# A minibinder against a plasmid maintenance antidote protein

The target was a plasmid maintenance system antidote protein from the Terrabacteria group, possibly a single domain of it. Its site was a helical surface where aromatic and aliphatic side chains lay among charged ones.

Target sequence: MSKAEYKELVAFHPGYYLKEIIEDMGITQDEFAKRLETSGKNLSDLLNGKSKLSNEIALKLSIMFGTSTDVWLNLQKLIMRKL

The starting design, a 94-residue minibinder, met this surface with its first two helices and the loop between them.

Starting sequence: SESAKRLVFLAESLIIVFRRGVREGDELVMDVKYHMARIALRLFVRKYHRVVLEEGDLEEGREMRRELRRLLEMAEEVGDPKLIRLFREAYRAI

Here is the predicted structure of the unmutated complex.
């Protein structure tokens, strides 16, 4: 995989952003999973790029961060376009 | 420090993908990557302040400032005013 292809993949995957967000919040991954109403396994798969961002989780993230209701949903649209 | 390196990598990647969006006129890509970059930069600035103000690691702080300067230069090369302002504001915050 080229460096450019890897960088594009990383920028696409929400897991990289979420890991940094969880660290900034100062809570555990298990606590974050509870707030998203999902299992620790489902969150772990998402954080490690093994699963796609679900519409339900995208909506919860938009609500949780309160900045743009469409940011995470639009990220989902991009993922569906390329995957 | 590994977190800081990951944030730089994310921000750099977001600039690269945003630039492709500009070239292709892909407004969805531009909007998503702009907002993801805003999140990444907020986290980077918070990390900078913890490193410098709470941990007192001035050498790491200088490295982080150099990396953000490089990212700002990349954003300036893209030429999008909103993207440039985003990185300029982050640079001014440290």
């Amino acid at each position: 995989m080229s460096k450019a292809e890897y960088k594009e993949l990383v920028a696409f995957h929400p897991g990289y952003y979420l890991k940094e967000i969880i660290e900034d919040m100062g809570i555990t991954q298990d606590e974050f999973a509870k707030r998203l109403e999902t299992s620790g396994k489902n969150l772990s798969d998402l954080l490690n790029g093994k699963s796609k961002l679900s519409n339900e989780i995208a909506l919860k993230l938009s609500i949780m961060f309160g900045t743009s209701t469409d940011v995470w949903l639009n990220l989902q649209k991009l993922i569906m376009r390329k995957l | 420090s590994e977190s800081a390196k990951r944030l730089v990598f994310l921000a750099e990647s977001l600039i690269i993908v945003f630039r492709r969006g500009v070239r292709e006129g892909d407004e969805l890509v531009m909007d998503v990557k702009y907002h993801m970059a805003r999140i990444a930069l907020r986290l980077f600035v918070r990390k900078y302040h913890r490193v410098v103000l709470e941990e007192g690691d001035l050498e790491e702080g200088r490295e982080m400032r150099r990396e953000l300067r490089r990212l700002l230069e990349m954003a300036e090369e893209v030429g999008d005013p909103k993207l440039i302002r985003l990185f300029r504001e982050a640079y001014r915050a440290i």

All structures and binding outcomes described here were predicted by computation, and none was measured. Each variant was made from the running best and compared with it. Target residues are labelled as such, and all others belong to the binder.

## The loop and the start of helix 2

The loop substitution D26→S was predicted to impair binding. Aspartate had formed a salt bridge with target R81, whereas serine found no steady partner, and M36 also lost contact with target W72. The charge pair probably helped secure the loop. The starting design remained the running best.

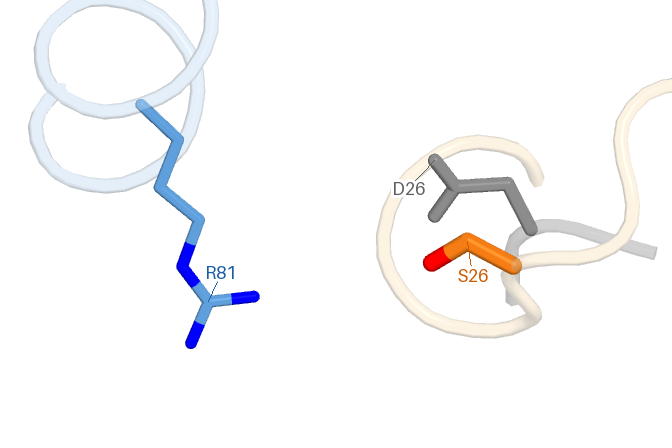
D26→S is shown beside target R81, with the old side chain gray, the new one orange and the target residue blue. In every panel, a dashed line is a polar contact in that particular model; the text counts only contacts that most of the models share.

With K33→M in helix 2, predicted affinity increased greatly. Lysine had rested against target F12 and hydrogen-bonded to the backbone of target A11; methionine kept only the F12 contact. A flexible, uncharged chain may have suited these nonpolar surroundings by avoiding the cost of burying a charge. This variant became the running best.

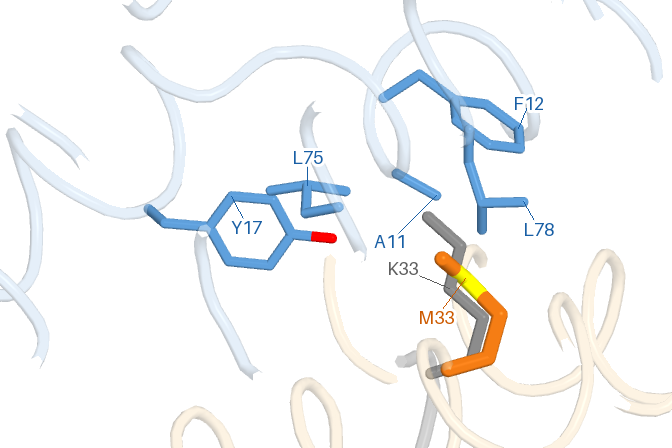
K33→M is shown with target A11, F12, Y17, L75 and L78.

The combination V32→A, M33→R and K47→R was predicted to be severely damaging. V32 had touched target N74, L75 and L78, M33 had met target F12, and K47 had paired with target E23. The variant could not be placed reliably on the target, so its contacts were unknown. Lost packing at 32 and a restored charge at 33 were plausible causes.

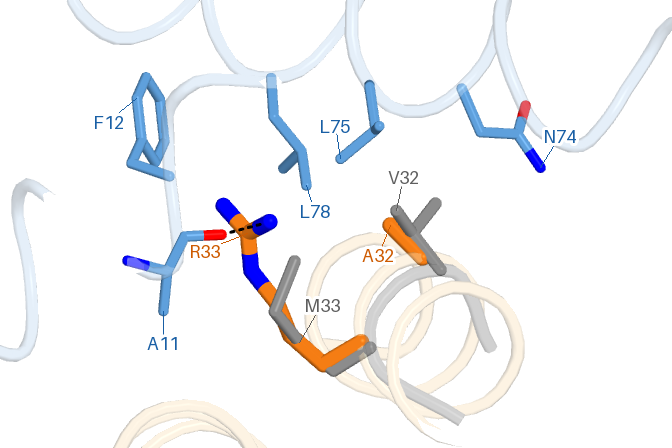
M33→R and V32→A are shown with target A11, F12, N74, L75 and L78.

V29→I, early in helix 2, was predicted to be neutral. Both side chains lay against target L78, and the extra carbon found no new partner. Valine was retained.

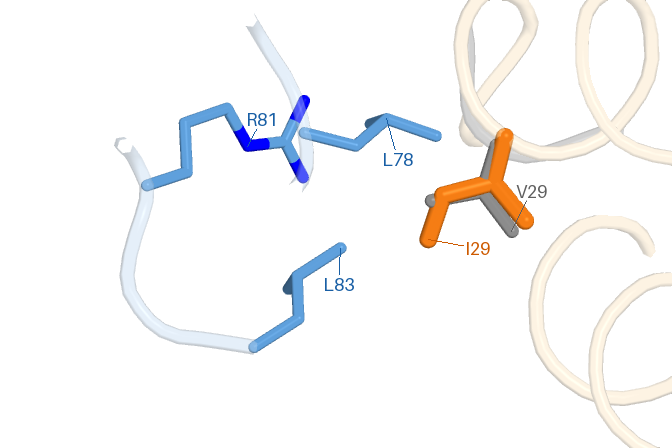
V29→I is shown with target L78, R81 and L83.

## Around target A11, F12 and Y17

In helix 1, L14→V left predicted affinity essentially unchanged. Valine kept the contact with target Y17 but lost target A11, which M33 now reached, perhaps in compensation. S13 also lost its hydrogen bond to the backbone of target K7. The substitution was not carried forward.

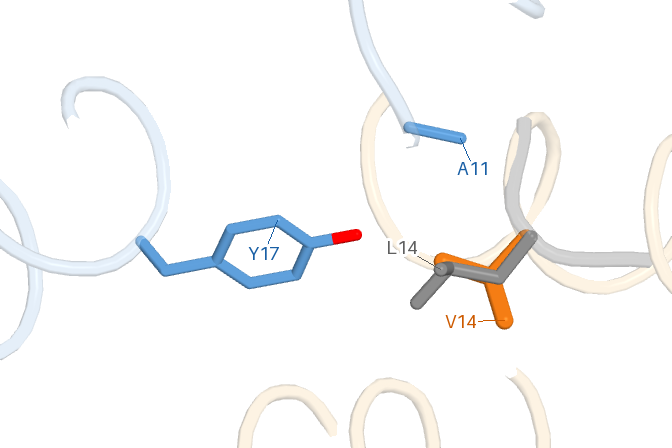
L14→V is shown with target A11 and Y17.

Together, R23→E, M33→Y and F44→Y were expected to reduce affinity. Positions 23 and 44 had no steady target contact before or after. Tyrosine at 33 exchanged target F12 for target A11, L75 and L78 and hydrogen-bonded to the A11 backbone, while K47 lost its salt bridge to target E23. Position 33 was the likeliest cause, although it was not isolated.

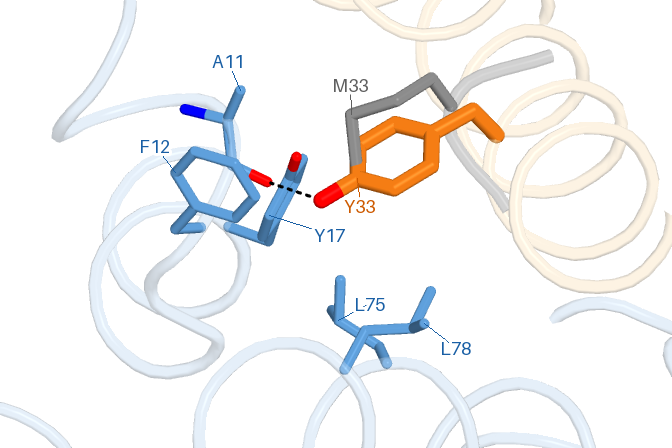
M33→Y is shown with target A11, F12, Y17, L75 and L78.

M33→W alone was predicted to be strongly deleterious. Tryptophan kept target F12 and added target A11, L75 and L78; nearby, S13 gained contact with target A11 as L14 lost it. The broader contact did not explain the result, but a large, rigid ring may have crowded a space that accommodated methionine. The running best kept M33.

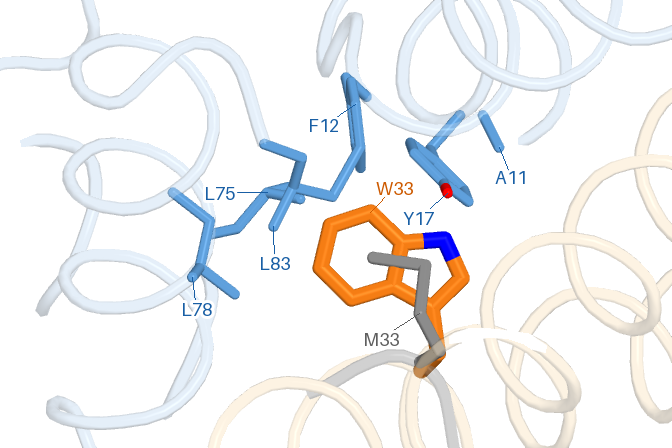
M33→W is shown with target A11, F12, Y17, L75, L78 and L83.

## The faces toward target K7 and D24

F9→N in helix 1, with A40→V and L43→I in helix 2, was predicted to be beneficial. Phenylalanine had lain against target Y6, K7 and V10, whereas asparagine hydrogen-bonded to target K7. Valine at 40 reached target Y17, where alanine had made no steady contact, and isoleucine at 43 preserved contacts with target E20, I21 and D24.

Among the surrounding shifts, S3 gained a hydrogen bond to target E23 and I39 met target I21, while M36 lost target L75. Either the new polar contacts or the added packing could have helped, and no single substitution could be credited. All three entered the running best.

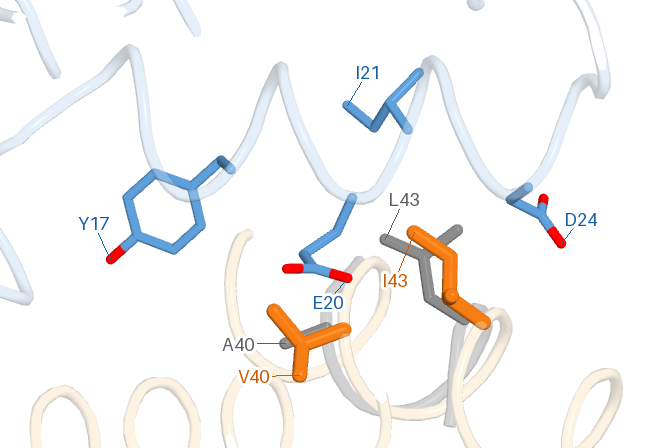
L43→I and A40→V are shown with target Y17, E20, I21 and D24.

With S13→Y, D26→W and R46→S, predicted affinity decreased sharply. Tyrosine at 13 touched target Y6, K7 and V10 but gave up target A11 and the hydrogen bond to the target K7 backbone. Tryptophan lost the salt bridge to target R81, and serine at 46 replaced the bridge to target D24 with a hydrogen bond. N9 and E12 also lost their polar links to target K7. These losses probably added up.

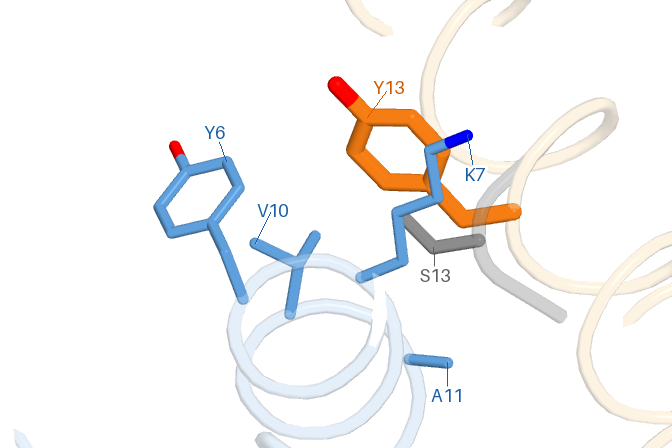
S13→Y is shown with target Y6, K7, V10 and A11.

## Aliphatic contacts on both helices

V32→I in helix 2 was predicted to be deleterious. Isoleucine retained valine's contacts with target N74, L75 and L78 and added target V71. Valine may already have filled the available space, leaving little room for another carbon.

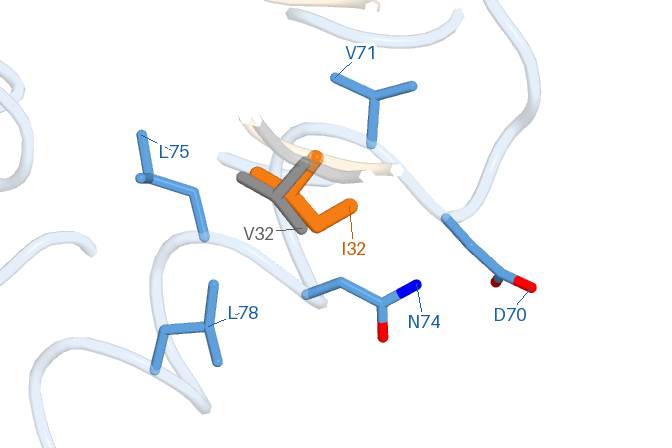
V32→I is shown with target D70, V71, N74, L75 and L78.

The helix 1 substitution L10→V was expected to reduce affinity. Leucine had spanned target Y16 and Y17, but valine reached only Y17, suggesting that leucine's length was needed to engage both rings. The running best kept both L10 and V32.

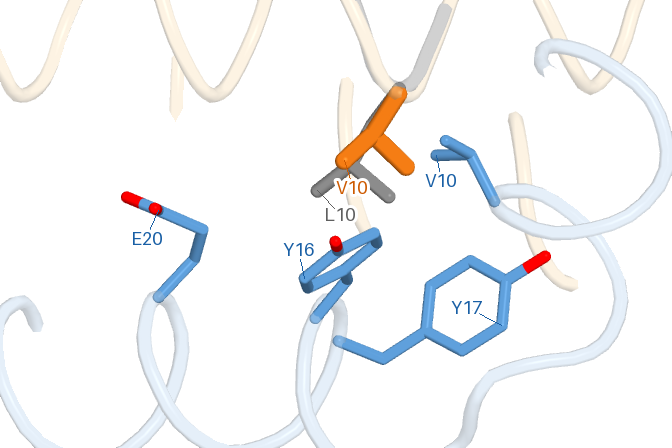
L10→V is shown with target V10, Y16, Y17 and E20.

## Helix 1 and the target's charged residues

A variant carrying R6→M, D31→E and K47→N was predicted to impair binding greatly. Arginine had formed salt bridges with target E20 and E23; methionine merely grazed target Y16 and E20. Position 31 moved its marginal contact from target N74 to T69, and position 47 had no steady partner in either form. S3 and N9 also lost hydrogen bonds to the target. Removing the positive charge at 6 seemed the most likely cause.

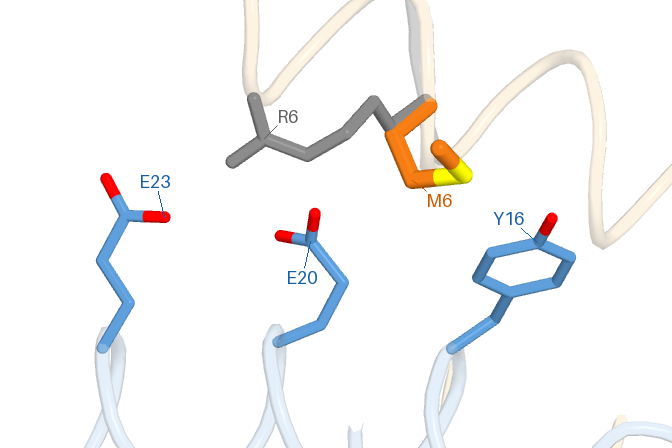
R6→M is shown with target Y16, E20 and E23.

When R6→K, L7→R and V17→H were combined, predicted affinity decreased. Lysine held neither of the salt bridges to target E20 and E23, which passed to the arginine at 7, where leucine had only rested against target E20. Histidine kept target E8 and F12 and hydrogen-bonded to the E8 backbone, but lost target A11. N9 also lost its bond to target K7. The relocated bridges may have been poorer substitutes, or histidine may have fitted less well than valine.

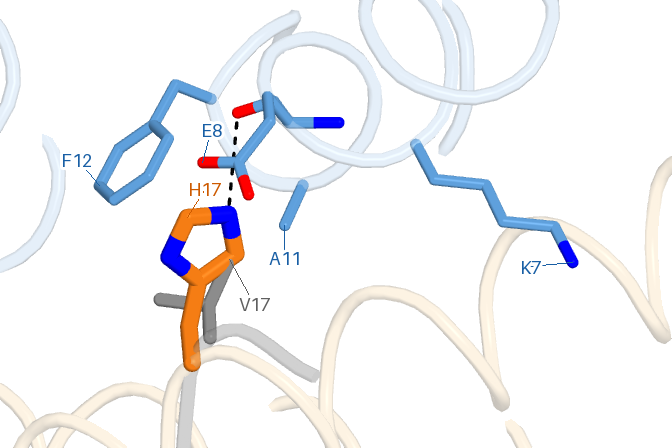
V17→H is shown with target K7, E8, A11 and F12.

L7→W, N9→P and V40→Y were together predicted to be highly damaging. Positions 7 and 9 lost their respective contacts with target E20 and K7, and tyrosine at 40 left target Y17 and only brushed target E20. Proline may have distorted helix 1, since it cannot donate a backbone hydrogen bond, and the large rings may have fitted poorly.

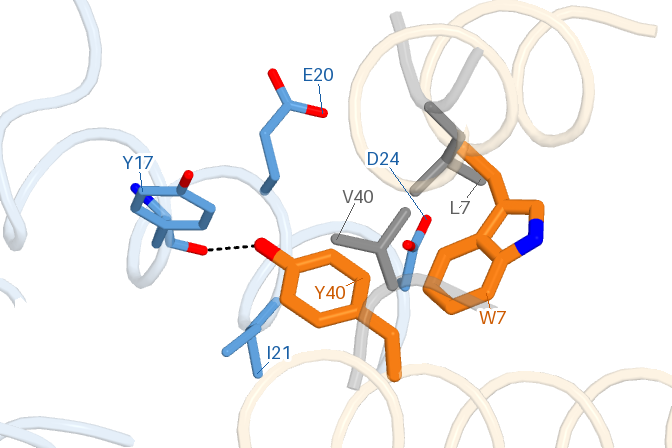
V40→Y and L7→W are shown with target Y17, E20, I21 and D24.

S13→A was predicted to be tolerated, with no clear change in affinity. Alanine still lay against target K7, V10 and A11 without serine's hydrogen bond to the K7 backbone, suggesting that small size mattered more than the hydroxyl. Serine stayed in the running best.

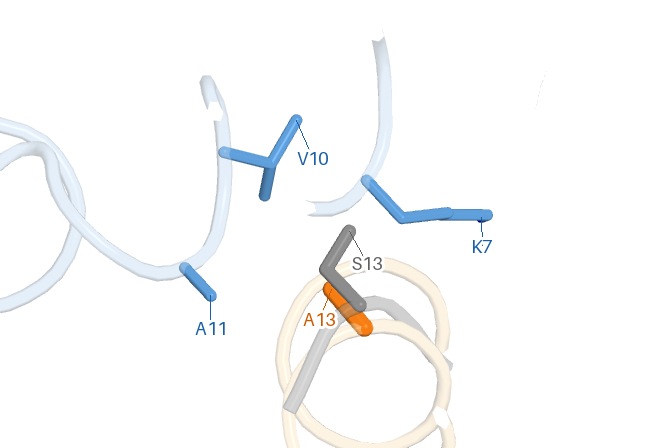
S13→A is shown with target K7, V10 and A11.

The set L7→Y, S13→T and L28→S was expected to reduce affinity substantially. Tyrosine added a hydrogen bond to target E20, but threonine lost target V10 and the bond to the target K7 backbone. In helix 2, L28 had covered target N74 and L78, whereas serine scarcely reached N74. I16 and V17 also lost some packing. Branching at 13 and lost nonpolar surface at 28 could each have contributed.

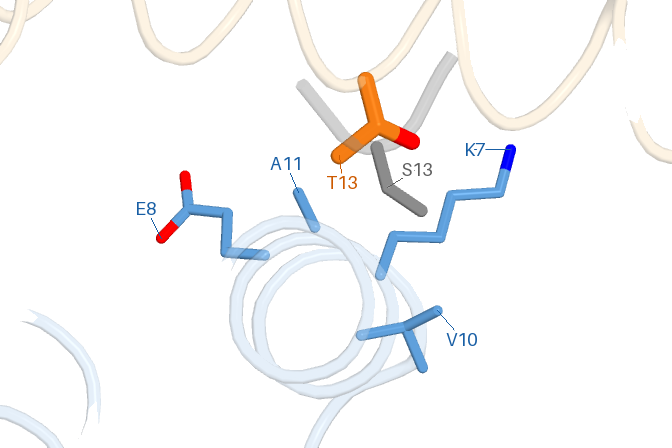
S13→T is shown with target K7, E8, V10 and A11.

Near the start of helix 1, S3→A was predicted to be neutral. Serine's hydrogen bonds to target E20 and E23 gave way to glancing contacts, perhaps at little cost because water could replace them. The substitution was not adopted.

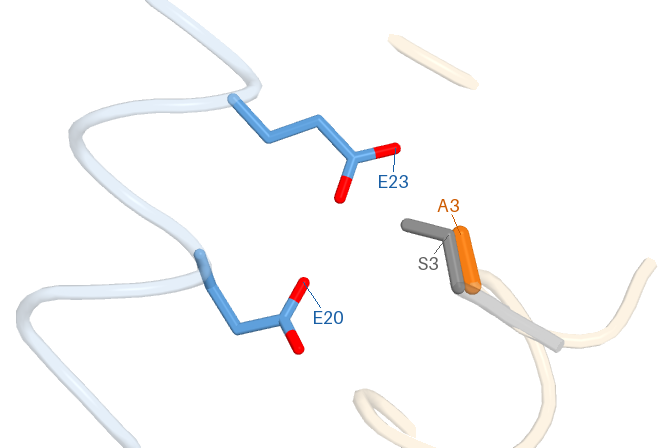
S3→A is shown with target E20 and E23.

## The interface as a whole

The best design overall carried F9→N, K33→M, A40→V and L43→I. Its predicted binding was far better than that of the starting design, and its interface was modelled with confidence.

Final sequence: SESAKRLVNLAESLIIVFRRGVREGDELVMDVMYHMARIVLRIFVRKYHRVVLEEGDLEEGREMRRELRRLLEMAEEVGDPKLIRLFREAYRAI

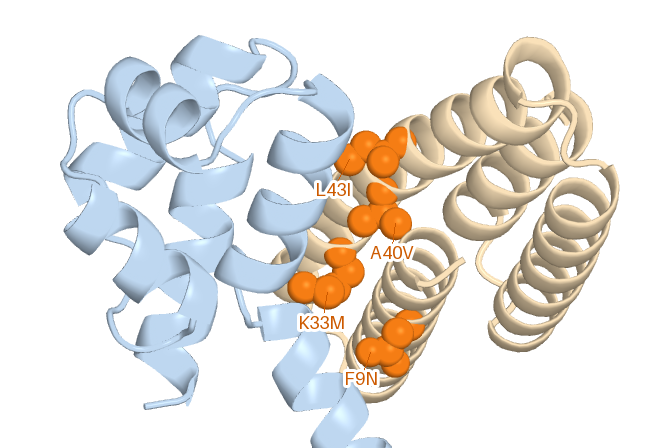
The final complex is shown with the target pale blue, the binder pale orange and the side chains that differ from the start as orange spheres.

The predictions favored a nonpolar core of closely matched size. Single substitutions supported methionine at 33 against target F12, valine at 32 against target N74, L75 and L78, and leucine at 10 across target Y16 and Y17. N9, V40 and I43 were favored as a group, while combined substitutions suggested keeping L28, V17 and a small residue at 13.

Around this core, the predictions favored complementary charges: aspartate at 26 for target R81 and, less directly, arginine at 6 for target E20 and E23 and at 46 for target D24. Positions 3, 13, 14 and 29 each accepted a conservative substitution. The choices to avoid were a positive charge or an aromatic ring at 33, extra bulk at 32, a shorter chain at 10, loss of the loop's salt bridge and, probably, proline within helix 1.